The starting design is an 87-residue minibinder that lays two helices against its target, a DUF721 domain-containing protein from unclassified Acidobacteriota. All structures and binding effects here are model predictions, not experimental measurements.

Target sequence: MIPIHDVLPTALAGLLRNAPLTPEKVAFAWRLAVGPATARATTVDLRDGVLHVRGKDAAWCREIERSAAEIRHRLNTSLGASLIRFISVEMQ

Starting binder sequence: MSEKERLIKLYDAALDLLEKQAKALIAEAKAGGISPKDEKLQDTKEEIIELAELMLKMAKRVADKKTLKRYRKRVKKVRSLFKKAFA

The two are predicted to dock like this:
């Protein structure tokens, strides 16, 4: 019954769509979009429609950049609006 | 209903979902004979716990002390369910 956990992010996103936009909501949406391992290795900051992602590992930073359009779509769906225009990835 | 009351109900519903998912994961792992050390089981457990902790952080912005104490107990319950089941 591992499939039950596969629906958890969608149900939570639906519940939280109407929560206030805070750094915690953005972090929540990020975690839903990229999963726990990637989220633990990164920090995010949403400013002026740009999600600034900082990470420690060049390989997964490249993966985030490669998947940026899909990640942006998931984030905007979770946040309930087209808040993110661009994902900027910086290695730290 | 006030905005504060609306958000408290919203966050309670999210915690209800996370708690139900923790119980379902435990029941399914035990029924399927999945090792507590299984990597995907551990990843799903950690996701549920970390999402519950994020809900607590969101709740801190609106919850009074009584409500926040209740949410802390609910997050602790989620952790306890896993500790008892997979210790």
């Amino acid at each position: 019954m591992i499939p039950i956990h596969d629906v958890l992010p969608t149900a939570l996103a639906g519940l939280l769509r109407n929560a206030p936009l805070t750094p915690e909501k953005v972090a929540f949406a990020w975690r839903l979009a990229v999963g726990p391992a990637t989220a633990r290795a990164t920090t995010v900051d949403l400013r002026d429609g740009v999600l600034h992602v900082r990470g420690k590992d060049a390989a997964w930073c490249r993966e985030i950049e490669r998947s940026a359009a899909e990640i942006r779509h998931r984030l905007n769906t979770s946040l309930g609006a087209s808040l993110i225009r661009f994902i900027s990835v910086e290695m730290q | 209903m006030s905005e504060k009351e609306r958000l408290i109900k919203l966050y309670d519903a999210a915690l209800d979902l996370l708690e139900k998912q923790a119980k379902a994961l435990i029941a399914e792992a035990k029924a399927g004979g999945i090792s507590p050390k299984d990597e995907k089981l551990q990843d799903t457990k950690e996701e549920i716990i970390e999402l519950a902790e994020l809900m607590l952080k969101m709740a801190k912005r609106v919850a009074d002390k009584k409500t926040l104490k209740r949410y802390r107990k609910r997050v602790k319950k989620v952790r306890s369910l896993f500790k008892k089941a997979f210790a």

On the binder's first helix, Leu10, Leu17 and Leu18 cover a hydrophobic stripe that includes target Leu8, Leu12 and Leu15, while binder Arg6 hydrogen-bonds to the backbone of target Asn18. On the second helix, Leu51, Leu54 and Met55 gather around target Phe28. Salt bridges border this patch, joining binder Glu50 to target Arg31 and Arg40, and binder Arg61 to target Glu24. Each mutant is built on the current lead, initially this design.

## Mutant 1: p.Met58Gln

With p.Met58Gln introduced, the predicted affinity holds about steady. Binder Met58 rests against target Glu24 and Lys25, whereas glutamine hydrogen-bonds to target Thr22 and the backbone of Pro20. The binder also shifts, and its Arg6 loses the bond to target Asn18. Gains and losses may cancel, and the current lead stays.

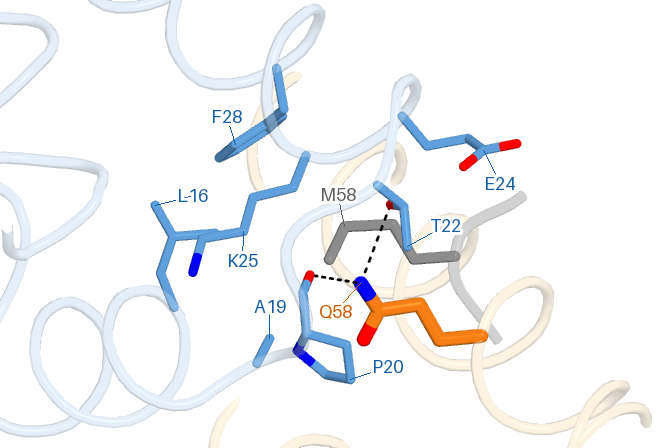
Binder p.Met58Gln near target Pro20, Thr22, Glu24 and Lys25, with the old side chain gray, the new one orange and target residues blue. Only one of the repeated predictions is pictured each time, with dashes for its possible hydrogen bonds; only those that persist from model to model count as bonds in the text.

## Mutant 2: p.Met58Asn

If we introduce p.Met58Asn, we see much looser predicted binding. Methionine's contacts with target Glu24 and Lys25 have no identifiable replacement, because the mutant cannot be placed reliably. Asparagine is one methylene shorter than the tolerated glutamine, so its amide may fall short of useful partners. We keep methionine.

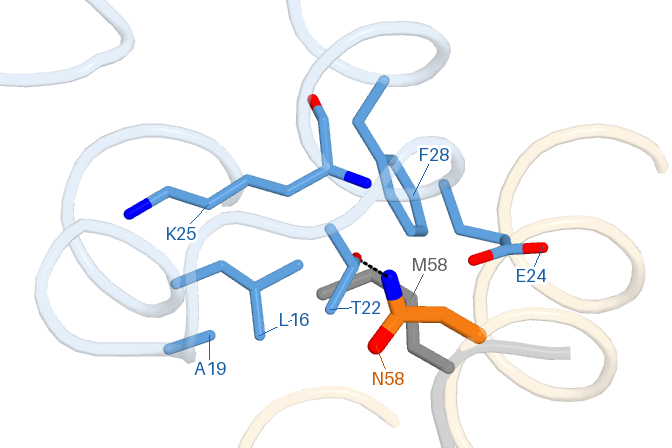
Binder p.Met58Asn with target Thr22, Glu24 and Lys25.

## Mutant 3: p.Leu54Tyr

Versus the current lead, p.Leu54Tyr is predicted to bind far worse. Binder Leu54 lies against target Phe28, and the tyrosine version yields no dependable arrangement of the complex. A larger, rigid ring with a polar tip may not fit here, so leucine remains.

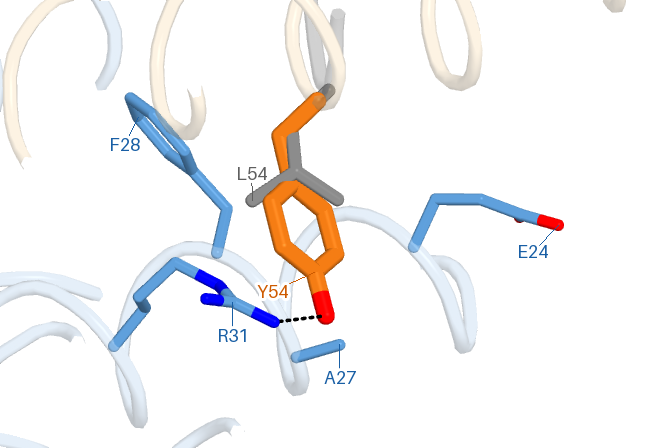
Binder p.Leu54Tyr beside target Glu24, Phe28 and Arg31.

## Mutant 4: p.Leu25Ile

Once p.Leu25Ile is introduced, the modelled interaction persists essentially unaltered. Binder Leu25 only grazes target Ile2, and isoleucine finds no consistent partner. With so little contact, the branching probably matters little, and the mutation is not retained.

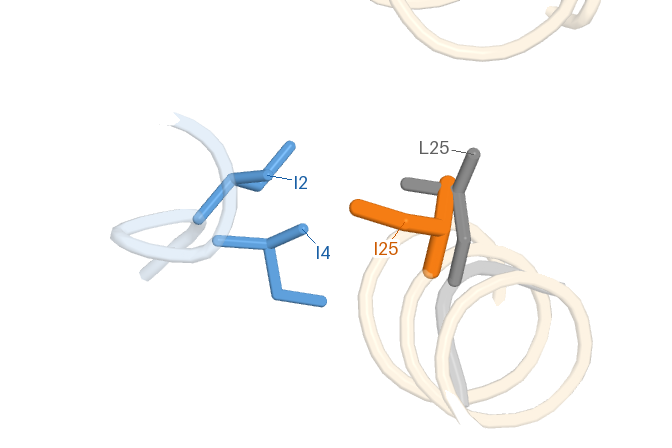
Binder p.Leu25Ile near target Ile2 and Ile4.

## Mutant 5: p.Ala24Glu

The p.Ala24Glu mutant's predicted binding roughly parallels that of the current lead. Binder Ala24 just brushes target Ile4, while glutamate makes no lasting contact and presumably keeps its charge in solvent. Binder Ala13 leaves target Leu15 at no evident cost. The current lead stands.

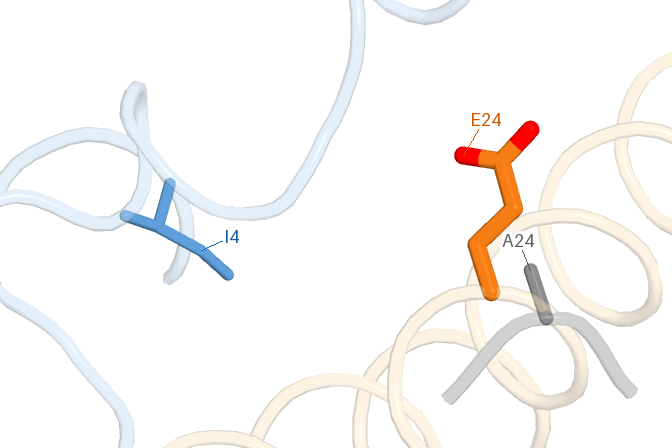
Binder p.Ala24Glu with target Ile4.

## Mutant 6: p.Tyr11Phe

With p.Tyr11Phe introduced, the computed affinity falls. Binder Tyr11 leans on target Leu16, but with phenylalanine the binder's placement becomes uncertain. Only the hydroxyl is removed, which suggests that it matters, although the contacts do not show why. Tyrosine stays.

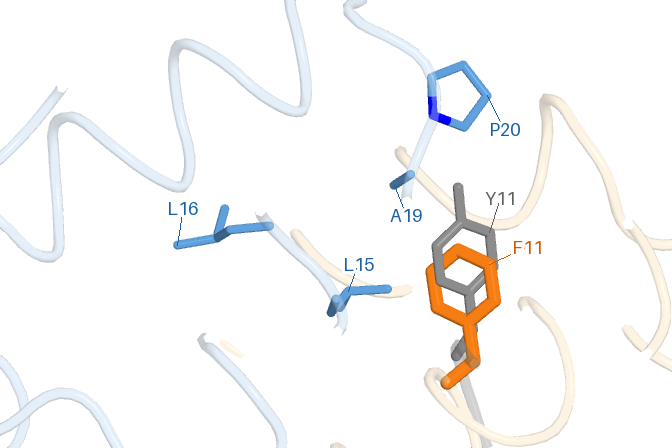
Binder p.Tyr11Phe near target Leu16, Ala19 and Pro20.

## Mutant 7: p.Ala13Lys

If we introduce p.Ala13Lys, predicted binding stays about level. Both side chains touch target Leu15. Lysine's aliphatic stem can plausibly stand in for the alanine methyl while its amine remains in water. We continue with alanine.

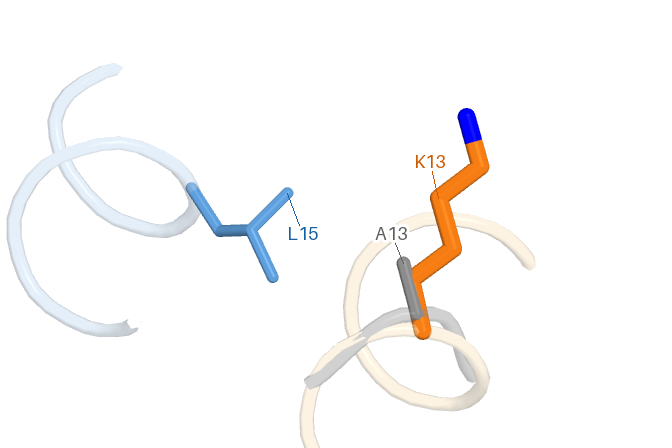
Binder p.Ala13Lys beside target Leu15.

## Mutant 8: p.Leu51Phe

Versus the current lead, p.Leu51Phe is predicted to bind better. Binder Leu51 contacts target Phe28, Arg31 and Leu32. Phenylalanine keeps Phe28 and reaches across to target Leu8, Leu12 and Leu16, so the broad ring probably fills the hydrophobic space between the target's helices more completely.

The binder resettles, bringing its Ala14 onto target Leu15 and its Leu54 onto target Glu24. Among the losses are the hydrogen bond from binder Arg6 and the contact of binder Tyr11 with target Leu16. This mutant becomes the current lead.

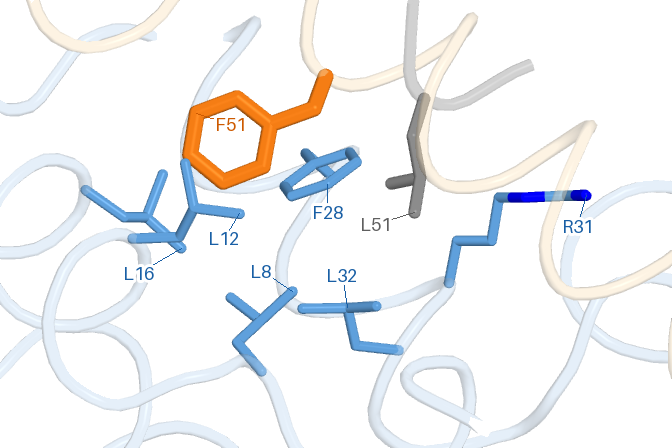
Binder p.Leu51Phe among target Leu8, Leu12, Leu16 and Phe28.

## Mutant 9: p.Tyr11His

Once p.Tyr11His is introduced, the predicted interaction weakens sharply. In the current lead, binder Tyr11 merely skims target Ala19 and Pro20, yet histidine leaves no trustworthy model of the complex. Such light contact does not explain the loss. Since phenylalanine also fares poorly, tyrosine may support the binder's own structure, and we keep it.

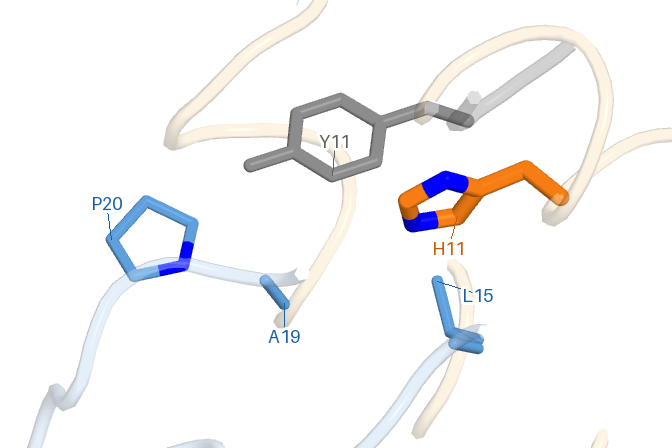
Binder p.Tyr11His near target Leu15, Ala19 and Pro20.

## Mutant 10: p.Ile48Leu

The p.Ile48Leu mutant greatly underperforms the current lead in predicted binding. Binder Ile48 meets target Ile4, while leucine meets target Leu8. The two isomers are similarly hydrophobic, so shape is the likely issue, though the exchange of partners hardly accounts for so large a drop. Isoleucine remains.

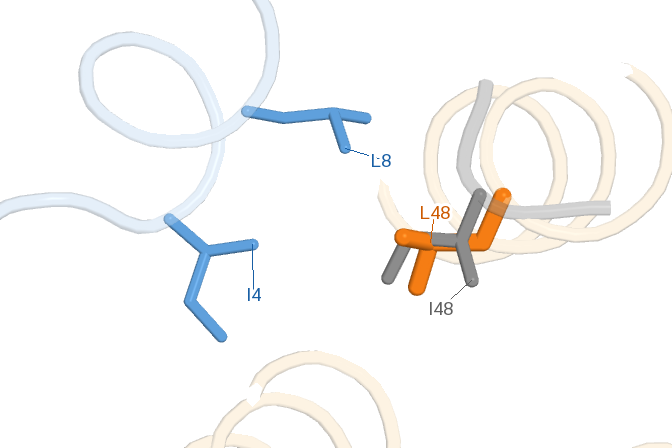
Binder p.Ile48Leu with target Ile4 and Leu8.

## Mutant 11: p.Met58Gln

With p.Met58Gln introduced, now alongside binder Phe51, the predicted affinity rises greatly. Methionine here lies against target Ala19, Pro20 and Lys25. Glutamine stays against Pro20 and hydrogen-bonds to its backbone and to target Thr22, satisfying polar groups in the loop as methionine cannot. Binder Arg6 also regains its bond to target Asn18, although binder Leu10 and Ala14 leave target Leu15.

Glutamine makes the same bonds in the first mutant without a net benefit, so its value depends on Phe51. Perhaps the ring seats the binder where Gln58 and Arg6 can both engage. The double mutant becomes the current lead.

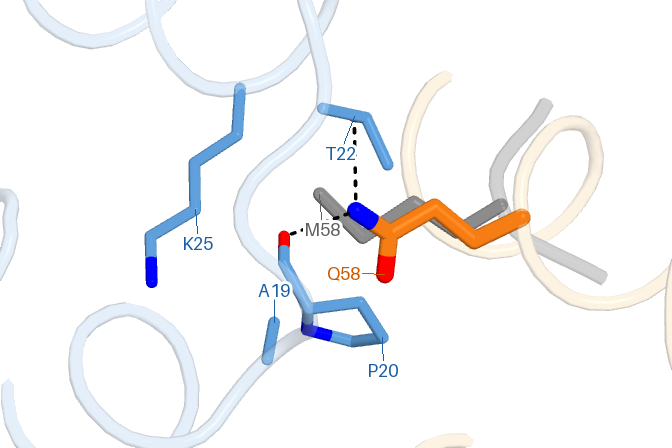
Binder p.Met58Gln beside target Ala19, Pro20, Thr22 and Lys25.

## Mutant 12: p.Glu46Phe

If we introduce p.Glu46Phe, we see little change in predicted binding. Binder Glu46 forms salt bridges with target Arg31 and Arg40, whereas phenylalanine scarcely reaches Arg31. Those bridges apparently add little net stability, as is common where water competes for the charges. We carry on with glutamate.

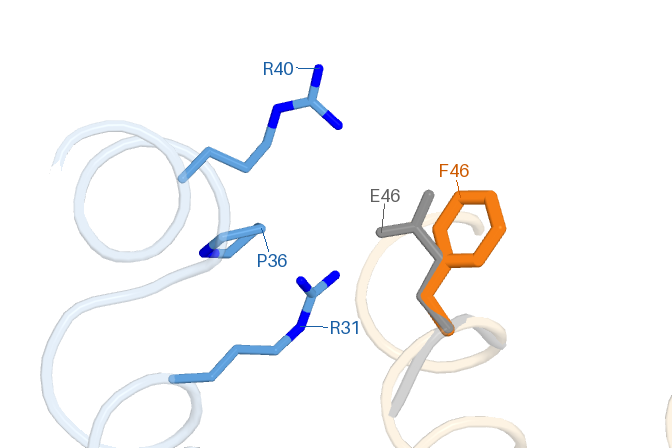
Binder p.Glu46Phe near target Arg31, Pro36 and Arg40.

## Mutant 13: p.Gln21Ala

Versus the current lead, p.Gln21Ala is expected to bind better. Binder Gln21 sits against target Leu12, while alanine contacts target Ile4. Binder Glu28 gains a hydrogen bond to the backbone of that isoleucine, and binder Leu10 returns to target Leu15, though binder Leu17 and Leu18 release target Leu12. Removing a long polar side chain from a hydrophobic surface may let the first helix settle nearer the target's N-terminal end. The mutation joins the current lead.

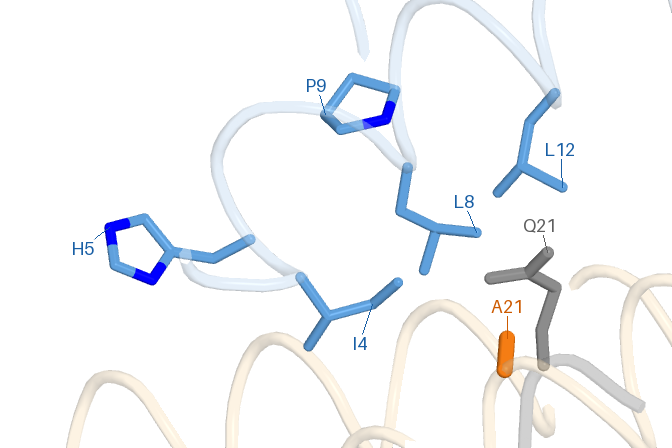
Binder p.Gln21Ala with target Ile4, Leu8 and Leu12.

## Mutant 14: p.Phe51Met

Once p.Phe51Met is introduced, the modelled interaction weakens severely. Both side chains touch target Leu12, Leu15, Leu16 and Phe28, so their partners alone do not explain it, although binder Glu47 loses packing against target Leu8 and Arg31. With leucine also inferior here, I infer that the site favors the bulk and rigidity of a ring. Phenylalanine stays.

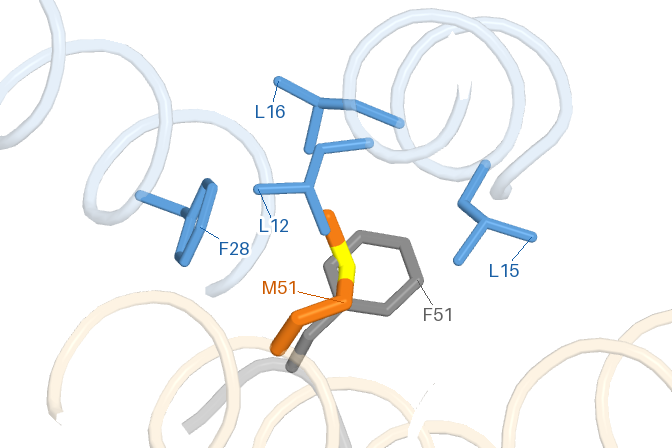
Binder p.Phe51Met among target Leu12, Leu15, Leu16 and Phe28.

## Mutant 15: p.Ile48Asp

The p.Ile48Asp mutant's predicted binding falls far below that of the current lead. Binder Ile48 now rests on target Leu8, while aspartate only grazes target Leu8 and Leu12. Binder Glu28 also loses its hydrogen bond to target Ile4. A carboxylate among leucines is probably costly to desolvate, and the earlier leucine mutation suggests that shape matters too. We keep isoleucine.

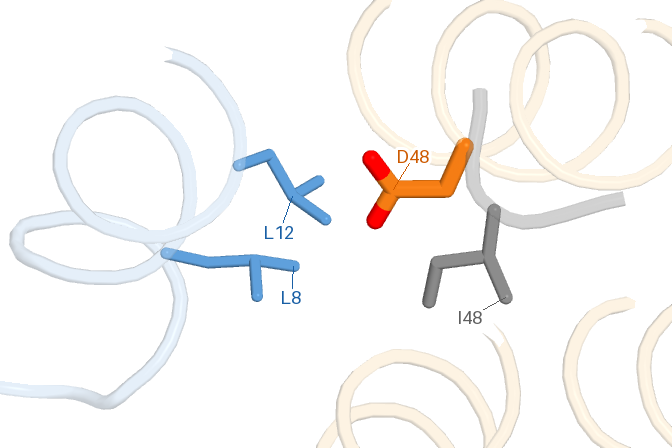
Binder p.Ile48Asp near target Leu8 and Leu12.

## Mutant 16: p.Leu10Tyr

With p.Leu10Tyr introduced, the computed affinity drops steeply. Tyrosine preserves leucine's contacts with target Leu15, Asn18 and Ala19 and adds a hydrogen bond to the Leu15 backbone. However, the bonds from binder Arg6 to target Asn18 and from the binder's Asp43 backbone to target Arg31 disappear. The larger ring may disturb the wider interface by more than its new bond repays. Leucine remains.

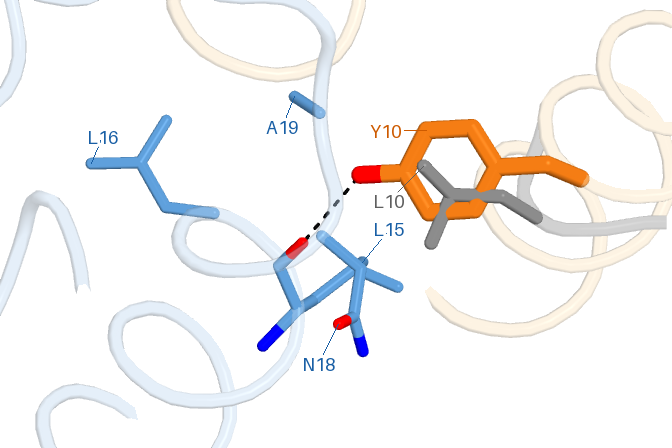
Binder p.Leu10Tyr beside target Leu15, Asn18 and Ala19.

## Mutant 17: p.Ala24Ser

If we introduce p.Ala24Ser, predicted binding is much the same. Serine, like alanine, makes only glancing contact with target Ile4. Binder Glu46 loses its salt bridge to target Arg31, which again seems dispensable. The mutation is not carried forward.

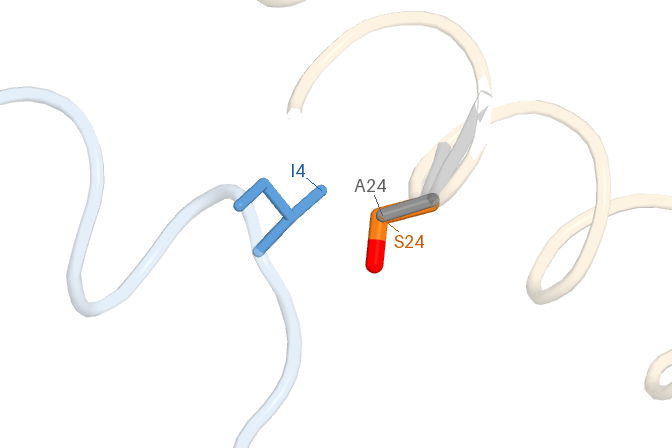
Binder p.Ala24Ser with target Ile4.

## What this target wants from a binder

The best design in the series carries p.Gln21Ala, p.Leu51Phe and p.Met58Gln. It is predicted to bind far better than the starting design, and its interface is modelled with confidence.

Final binder sequence: MSEKERLIKLYDAALDLLEKAAKALIAEAKAGGISPKDEKLQDTKEEIIEFAELMLKQAKRVADKKTLKRYRKRVKKVRSLFKKAFA

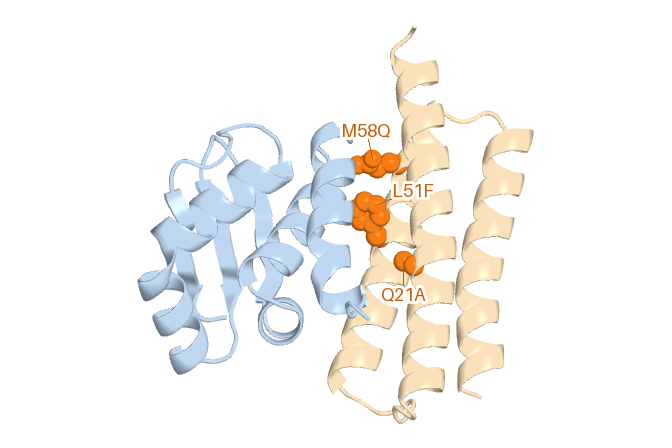
The whole final complex, with the target pale blue, the binder pale orange and side chains that differ from the start as orange spheres.

The predictions favor a closely fitted hydrophobic center. Binder position 51 does best with phenylalanine spanning target Leu12, Leu15, Leu16 and Phe28, supported by isoleucine at 48 and leucines at 10 and 54. A small alanine suits position 21, facing target Ile4. Given Phe51, position 58 benefits from glutamine, whose amide reaches the target loop at Pro20 and Thr22. Tyrosine is preferred at 11, for reasons the contacts leave open.

Binder positions 13, 24, 25 and 46 tolerate the mutations tried but gain nothing evident from them. The predictions argue against tyrosine at 10 or 54, aspartate or even leucine at 48, flexible methionine at 51 and the shorter amide at 58. Across this surface, they favor added hydrogen bonds only where the surrounding fit accommodates them.